The target was a cytidyltransferase-like domain-containing protein from the Parcubacteria group.

Target sequence: MKKGLALVFGTFDVLHPGHLWFLKTASEYGRLIAALTPDIMCRYYKGRLPCRKYEERKRCLEKISYVSKIVPADMRSGSFRIVEKLRPSVIVLGYDQELLRSHLIRRLPDFNLNPALITLKPYRRRLYRASRLRALAENTGNYGII

Starting minibinder: GMTKAELRAAIKQIKSDIKDLRIYLNDAKEYIAEPGISEVVQEMMAEAKKKIKKNKKVLKKAQKALAA

Predicted structure:
């Protein structure tokens, strides 16, 4: 039986091994499409613009062979137009996307869609949080010494 | 200048950051043989190695300053 589309959402601001694990695992559920968060929506959700602009983040994802396509995520929170358009068979979520899962559950019936919703366990949660990775990126040897 | 208390705090943070960068590097190494992501993994490893080297230099400076 041929697998359908698997859809993931994320900022993928600076790729790290946790993202590689997540994307590879998600790709096992079908042909993988990543809905990549636009810069301004990162600000809306997280309170600041991403470290890397959308096109740079997209270029990094394009280097990952098991990511079949990158599409922009919606510019309107809760609209899920990309889900309606793509009609995925599976949506794979990170452990930290509980709010997104809740919104999906409420909206999916409006589109006559019933994809499997798979939530993955965390991968080294302490290290691979965006706030910690941003701190590591910003500390390029500048600790106030000198 | 930094106080001795501030230097001790910085040293602790630098050591923690180096440890986390080494974990990051080792995790990335697990993917080096994975087909279709080798370029991304090489870039991740190169960046981590560069940051570790830079932070080790800063650590030595901080330790020297604390001893003075």
């Amino acid at each position: 039986m041929k697998k359908g589309l698997a859809l993931v959402f994320g900022t993928f601001d600076v790729l790290h091994p946790g993202h590689l694990w997540f994307l590879k695992t998600a790709s096992e559920y079908g042909r993988l499409i990543a809905a990549l968060t636009p810069d301004i929506m990162c600000r809306y959700y997280k309170g600041r613009l991403p470290c890397r602009k959308y096109e740079e983040r997209k270029r990094c994802l394009e280097k990952i062979s098991y990511v079949s396509k990158i599409v922009p995520a919606d510019m309107r929170s809760g609209s899920f137009r990309i889900v309606e358009k793509l009609r995925p068979s599976v949506i794979v979520l990170g452990y930290d996307q509980e709010l997104l899962r809740s919104h999906l559950i409420r909206r999916l019936p409006d589109f006559n869609l019933n994809p499997a919703l798979i939530t993955l366990k965390p991968y080294r949660r302490r290290l691979y949080r965006a706030s910690r990775l941003r701190a590591l990126a910003e500390n390029t040897g500048n600790y106030g010494i000198i | 200048g930094m106080t001795k208390a501030e230097l001790r705090a910085a040293i602790k943070q630098i050591k923690s950051d180096i440890k986390d960068l080494r974990i990051y590097l080792n995790d990335a190494k697990e993917y080096i043989a994975e087909p279709g992501i080798s370029e991304v993994v090489q870039e991740m490893m190169a960046e981590a190695k560069k940051k570790i080297k830079k932070n080790k230099k800063v650590l030595k400076k901080a330790q020297k300053a604390l001893a003075a």

All structures were computed rather than measured, as was every verdict on whether a mutation helped binding, hurt it or left it alone.

The first variant, A28W in the binder's first helix, was predicted to boost binding. Alanine had only grazed the target's Pro17, whereas tryptophan lay against Leu15, His16, Pro17 and Leu20, taking over contacts from the binder's Met44. The broad indole ring probably suited this largely nonpolar patch. The variant became the incumbent, the design on which further mutations were made.

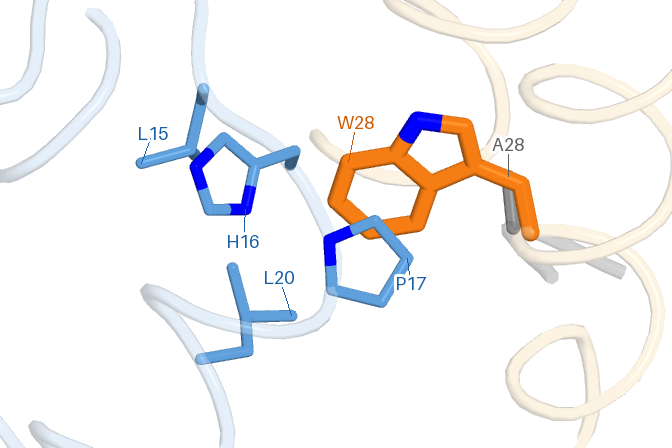
A28W is shown with target Leu15, His16, Pro17 and Leu20, the old side chain in gray, the new in orange and the target's residues in blue. These views use one predicted model apiece and draw its polar contacts as dashes; a bond that most other predictions lack is treated as absent in the text.

E30D, on the same helix, left the modelled interaction about as strong as before. Either acid formed a salt bridge with the target's Arg124, so the shorter reach seemed tolerable. The incumbent kept Glu30.

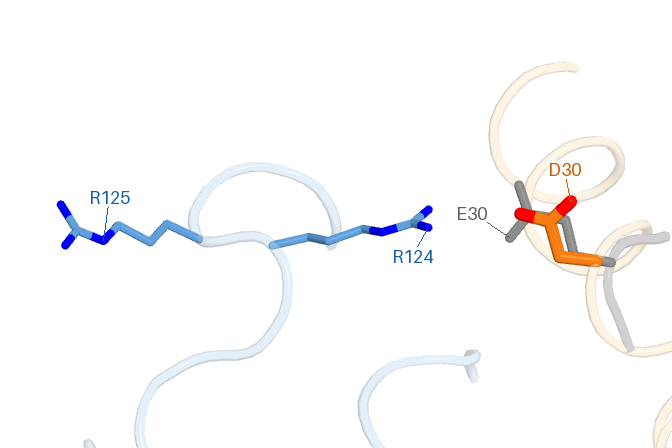
E30D is shown beside target Arg124 and Arg125.

With Y24N, the modelled interaction got weaker. In the first helix, Tyr24 had hydrogen-bonded to the backbone of target Leu15 and rested against His16 and Leu136. Asparagine traded all this for a hydrogen bond to target Tyr128, presumably being too short to span the same gap.

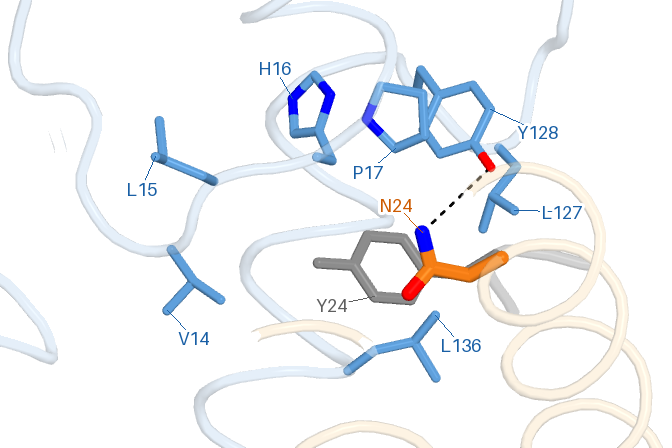
Y24N appears among target residues including Leu15, His16, Tyr128 and Leu136.

D17F, earlier in that helix, was predicted to diminish binding. Aspartate had hydrogen-bonded to target Asn139 and Tyr143; phenylalanine instead leaned on Ala135, Leu136 and Gly141. The binder's Asn55 also lost its hydrogen bond to target Tyr143. Nonpolar contact was apparently a poor substitute for this polar network.

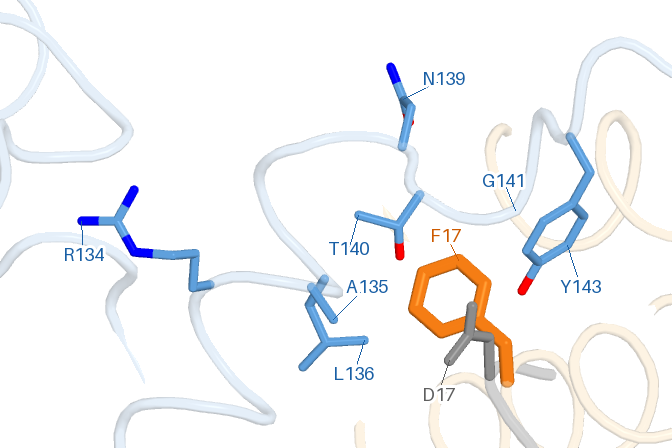
D17F is drawn with target residues including Ala135, Leu136, Asn139 and Tyr143.

Together, W28Y, Y31K and E43D weakened the modelled interaction. Of the target patch under the tryptophan, the smaller tyrosine retained only Pro17. Binder Lys31 touched target Tyr123 but lost the hydrogen bond to it, and Asp43, in the second helix, gave up the salt bridges to target Arg59 and Lys63. Any of these losses could have mattered.

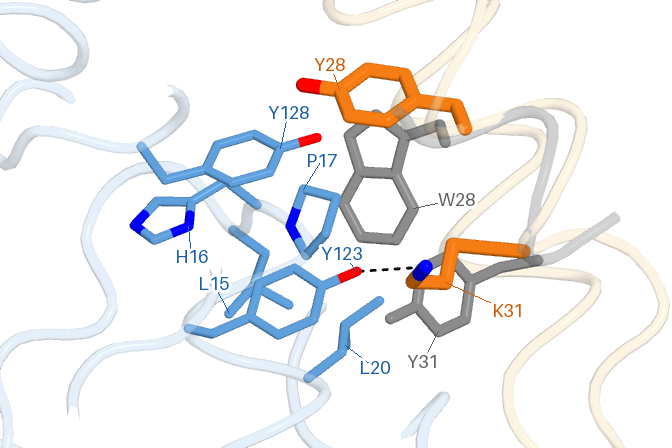
W28Y and Y31K are shown near target residues including Pro17, Leu20 and Tyr123.

K51M, in the second helix, made little difference to predicted binding. Lysine had skimmed target Leu136 and Ala137, while methionine settled against Ala137 and Thr140. Other contacts appeared, but the bridge from binder Glu30 to target Arg124 vanished, so gains and losses may have cancelled. The mutation was not kept.

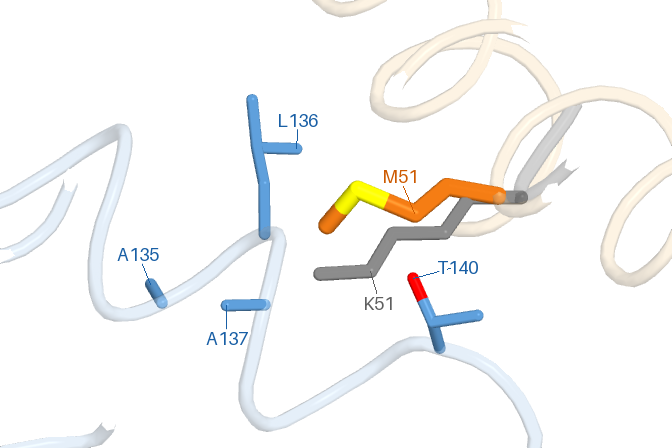
K51M appears with target Ala135, Leu136, Ala137 and Thr140.

The combination of I14V, D27H and N55T was predicted to diminish binding. Binder Val14 still met target Tyr143. His27, however, lay against target Leu127 and Tyr128 without aspartate's hydrogen bond to the latter, and binder Thr55 scarcely reached target Tyr143, to which asparagine had bonded. The missing hydrogen bonds were a plausible cause, though no mutation was tested alone.

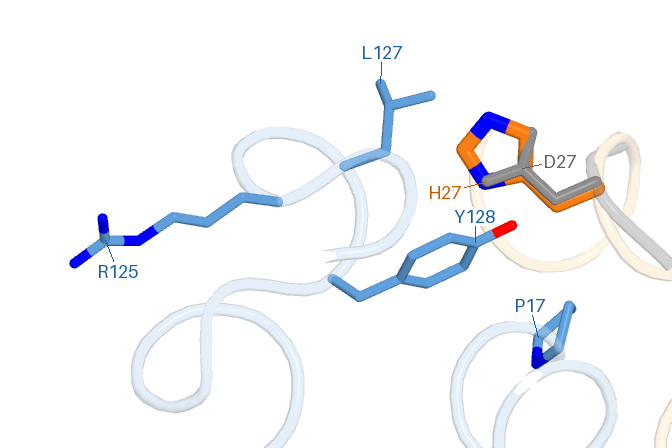
D27H is shown with target Pro17, Arg125, Leu127 and Tyr128.

G36Q, in the loop between the helices, made the modelled interaction weaker. Glutamine preserved the backbone's hydrogen bonds to target Ser65 and added contact with Tyr66, so the contacts did not explain the result. The turn may have favored glycine's flexibility.

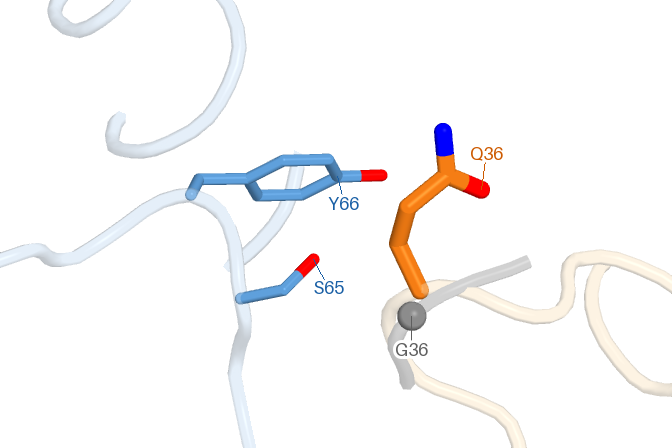
G36Q is drawn beside target Ser65 and Tyr66.

Q13E, P35Y and K50N, made together, were predicted to boost binding greatly. At the end of the first helix, Pro35 had hardly met the target, but tyrosine lay against its Trp21 and Lys24, where an aromatic ring and a long aliphatic stem offered suitable surfaces. Binder position 13 stayed on target Tyr143, and position 50 had no lasting contact before or after. Meanwhile, binder Glu34 switched its salt bridge from target Lys24 to Arg124. The new tyrosine was the most visible change, but its contribution was not isolated. All three mutations passed into the new incumbent.

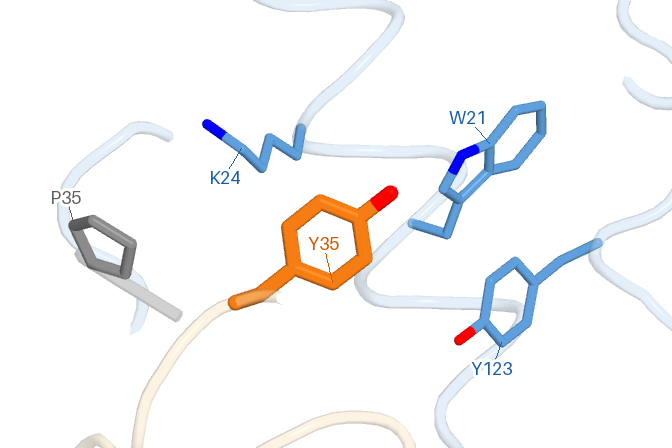
P35Y is shown with target Trp21, Lys24 and Tyr123, the earlier binder laid onto the variant's pose.

Predicted binding held steady with Q42E. Neither side chain at this second-helix position engaged the target consistently, and the incumbent stayed as it was.

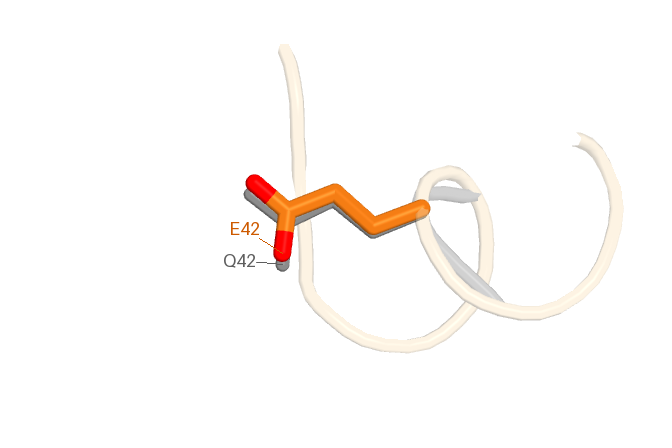
Q42E is shown with no target residue near enough to draw.

V58L also left the modelled interaction essentially unchanged. Late in the second helix, valine had touched target Ile145, and leucine reached Tyr143 as well. Either aliphatic side chain seemed adequate, and valine remained.

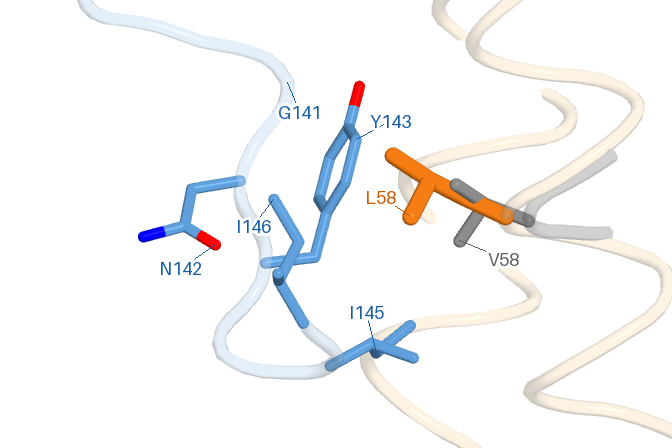
V58L appears with target residues including Tyr143 and Ile145.

W28E was predicted to diminish binding severely. Tryptophan had covered target His16, Pro17 and Leu20; with glutamate, the binder could not be placed reliably at all, leaving no new contacts to interpret. Removing the ring and bringing a charge to a largely nonpolar surface were probably both costly.

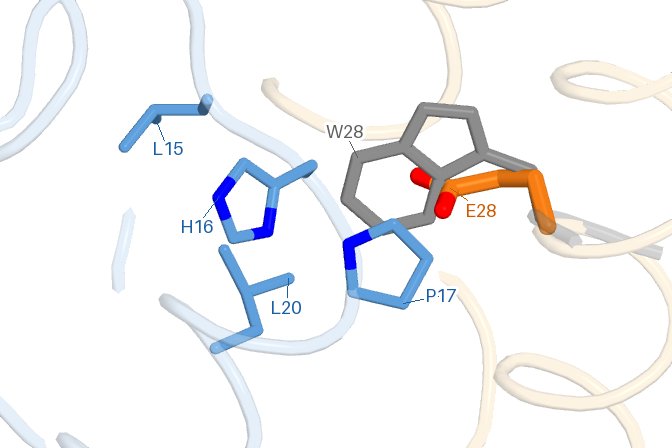
W28E is shown with target Leu15, His16, Pro17 and Leu20, the variant laid onto the earlier design's pose.

With L21D, E34D and E39Q, the modelled interaction got weaker. Binder Asp21 lost leucine's hydrophobic contact with target Leu136, and binder Gln39 only brushed target Lys63, against which glutamate had rested. The shorter acid at position 34 kept its bridge to target Arg124 and added a hydrogen bond to Tyr123. Elsewhere, some contacts with target Tyr143 and Ile145 fell away, and no single mutation could be blamed.

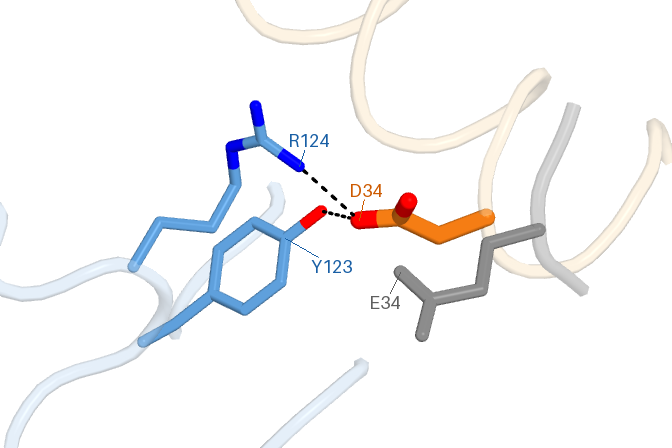
E34D is drawn beside target Tyr123 and Arg124.

E13Q, Y35P and V58L together made the modelled interaction much weaker. Restoring proline removed the contacts with target Trp21 and Lys24, while binder Gln13 and Leu58 both touched target Tyr143. V58L had been neutral alone, and K50N was still present, so the result pointed toward positions 13 and 35. The contacts made the tyrosine the likelier contributor, although the two were not separated.

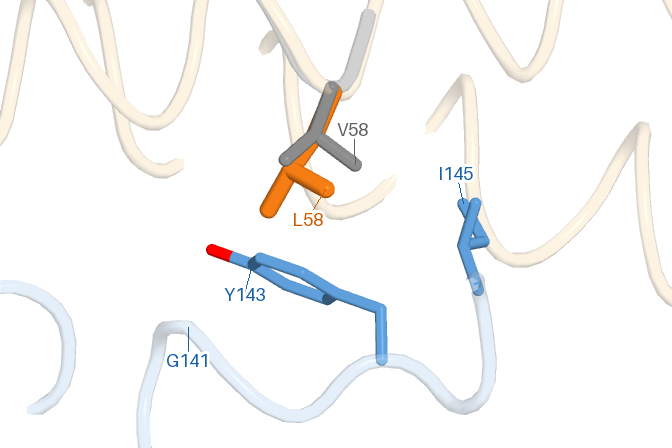
V58L is shown with target Gly141, Tyr143 and Ile145.

N26K had no appreciable effect on predicted binding. Although this position lay in the first helix, neither asparagine nor lysine held a contact with the target. The incumbent retained Asn26.

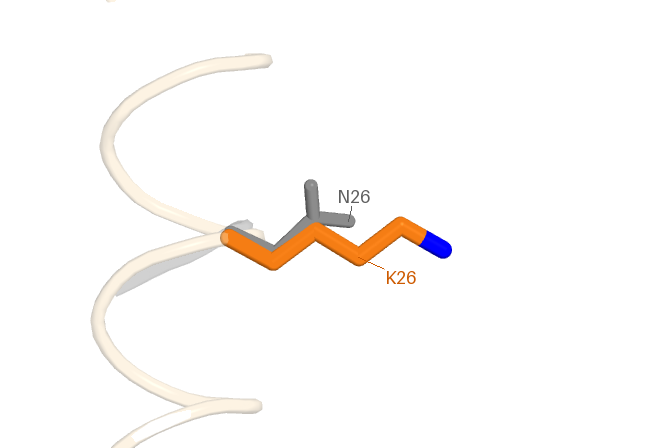
N26K appears without target residues, none being close enough to draw.

A variant carrying I14W, W28Y and E47D was predicted to diminish binding sharply. In the incumbent, these positions had met, respectively, the target's Tyr143, its patch around Pro17 and its Arg52. The variant yielded no trustworthy arrangement of the complex. That fitted a preference for tryptophan at position 28, but added bulk at 14 or a shorter acid at 47 could also have contributed.

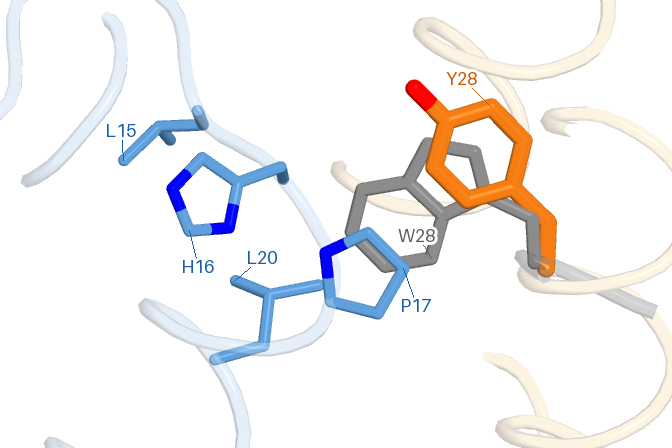
W28Y is drawn with target Leu15, His16, Pro17 and Leu20.

Under Y24I, E34F and E47R, the modelled interaction became far weaker, and the binder shifted on the target. Isoleucine lay against target Leu127 and Tyr128, without tyrosine's hydrogen bond to Leu15. Phenylalanine lost the bridge to target Arg124, and arginine put a positive charge beside target Arg52, formerly a salt-bridge partner. Each change looked unfavorable, but their shares were unknown.

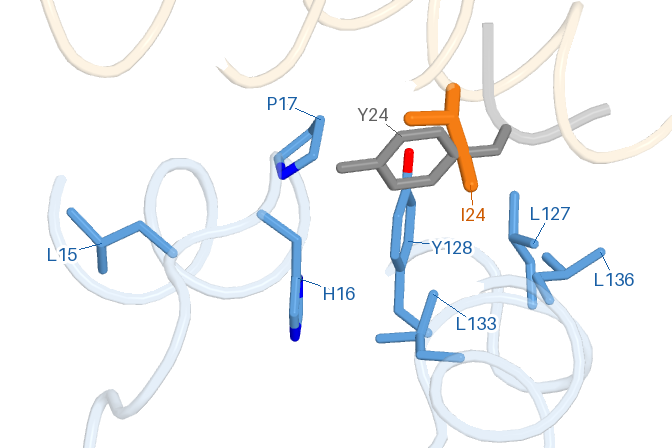
Y24I appears among target residues including Leu15, His16, Leu127 and Tyr128.

M2L, E13D and M44F brought a large fall in predicted binding. Near the binder's N-terminus, methionine had rested on target Ile145, which leucine only grazed. Binder Asp13 still met target Tyr143, and phenylalanine at 44 touched target Leu20 as well as Leu15. Binder Val40 and Asn55 lost their packing against target Ile64 and Tyr143, respectively, yet these modest changes did not readily explain so large a fall.

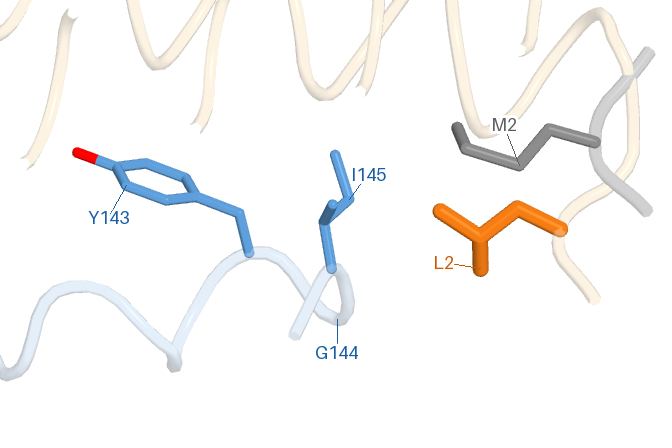
M2L is shown beside target Tyr143, Gly144 and Ile145.

The best design overall carried Q13E, A28W, P35Y and K50N. It was predicted to bind far better than the starting design, and its interface was modelled with confidence.

Final sequence: GMTKAELRAAIKEIKSDIKDLRIYLNDWKEYIAEYGISEVVQEMMAEAKNKIKKNKKVLKKAQKALAA

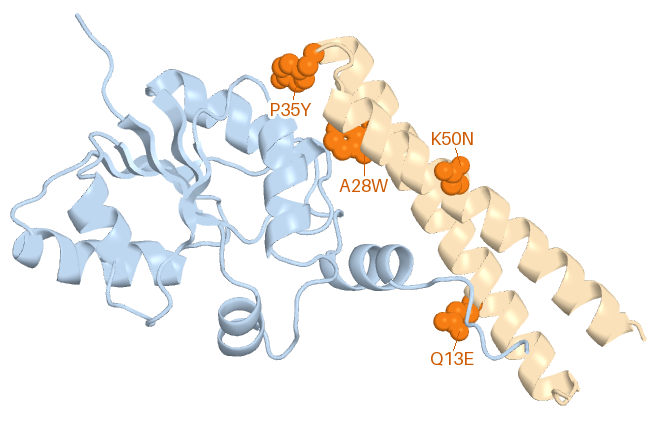
The whole final complex is shown with the target in pale blue, the binder in pale orange and the side chains that differ from the start as orange spheres.

The predictions favored a row of aromatic side chains along the binder's first helix. The clearest cases were tryptophan at 28, over target His16, Pro17 and Leu20, and tyrosine at 24, bonded to the backbone of target Leu15. Tyrosines at 31, against target Pro17, Leu20 and Tyr123, and at 35, against target Trp21 and Lys24, had support only from combined mutations.

Around this core, the predictions preferred aspartate at 17, hydrogen-bonded to target Tyr143, and glycine at 36 in the turn. With less direct evidence, they favored asparagine at 55, hydrophobic residues at 2 and 21 facing target Ile145 and Leu136, and acids at 34, 43 and 47 opposite target Arg124, Lys63 and Arg52. The mutations tried singly at binder positions 26, 30, 42, 51 and 58 changed little. The models argued against an acid at 28, a short polar residue at 24, a nonpolar ring at 17, glutamine at 36 and, more tentatively, a positive charge facing the target's Arg52.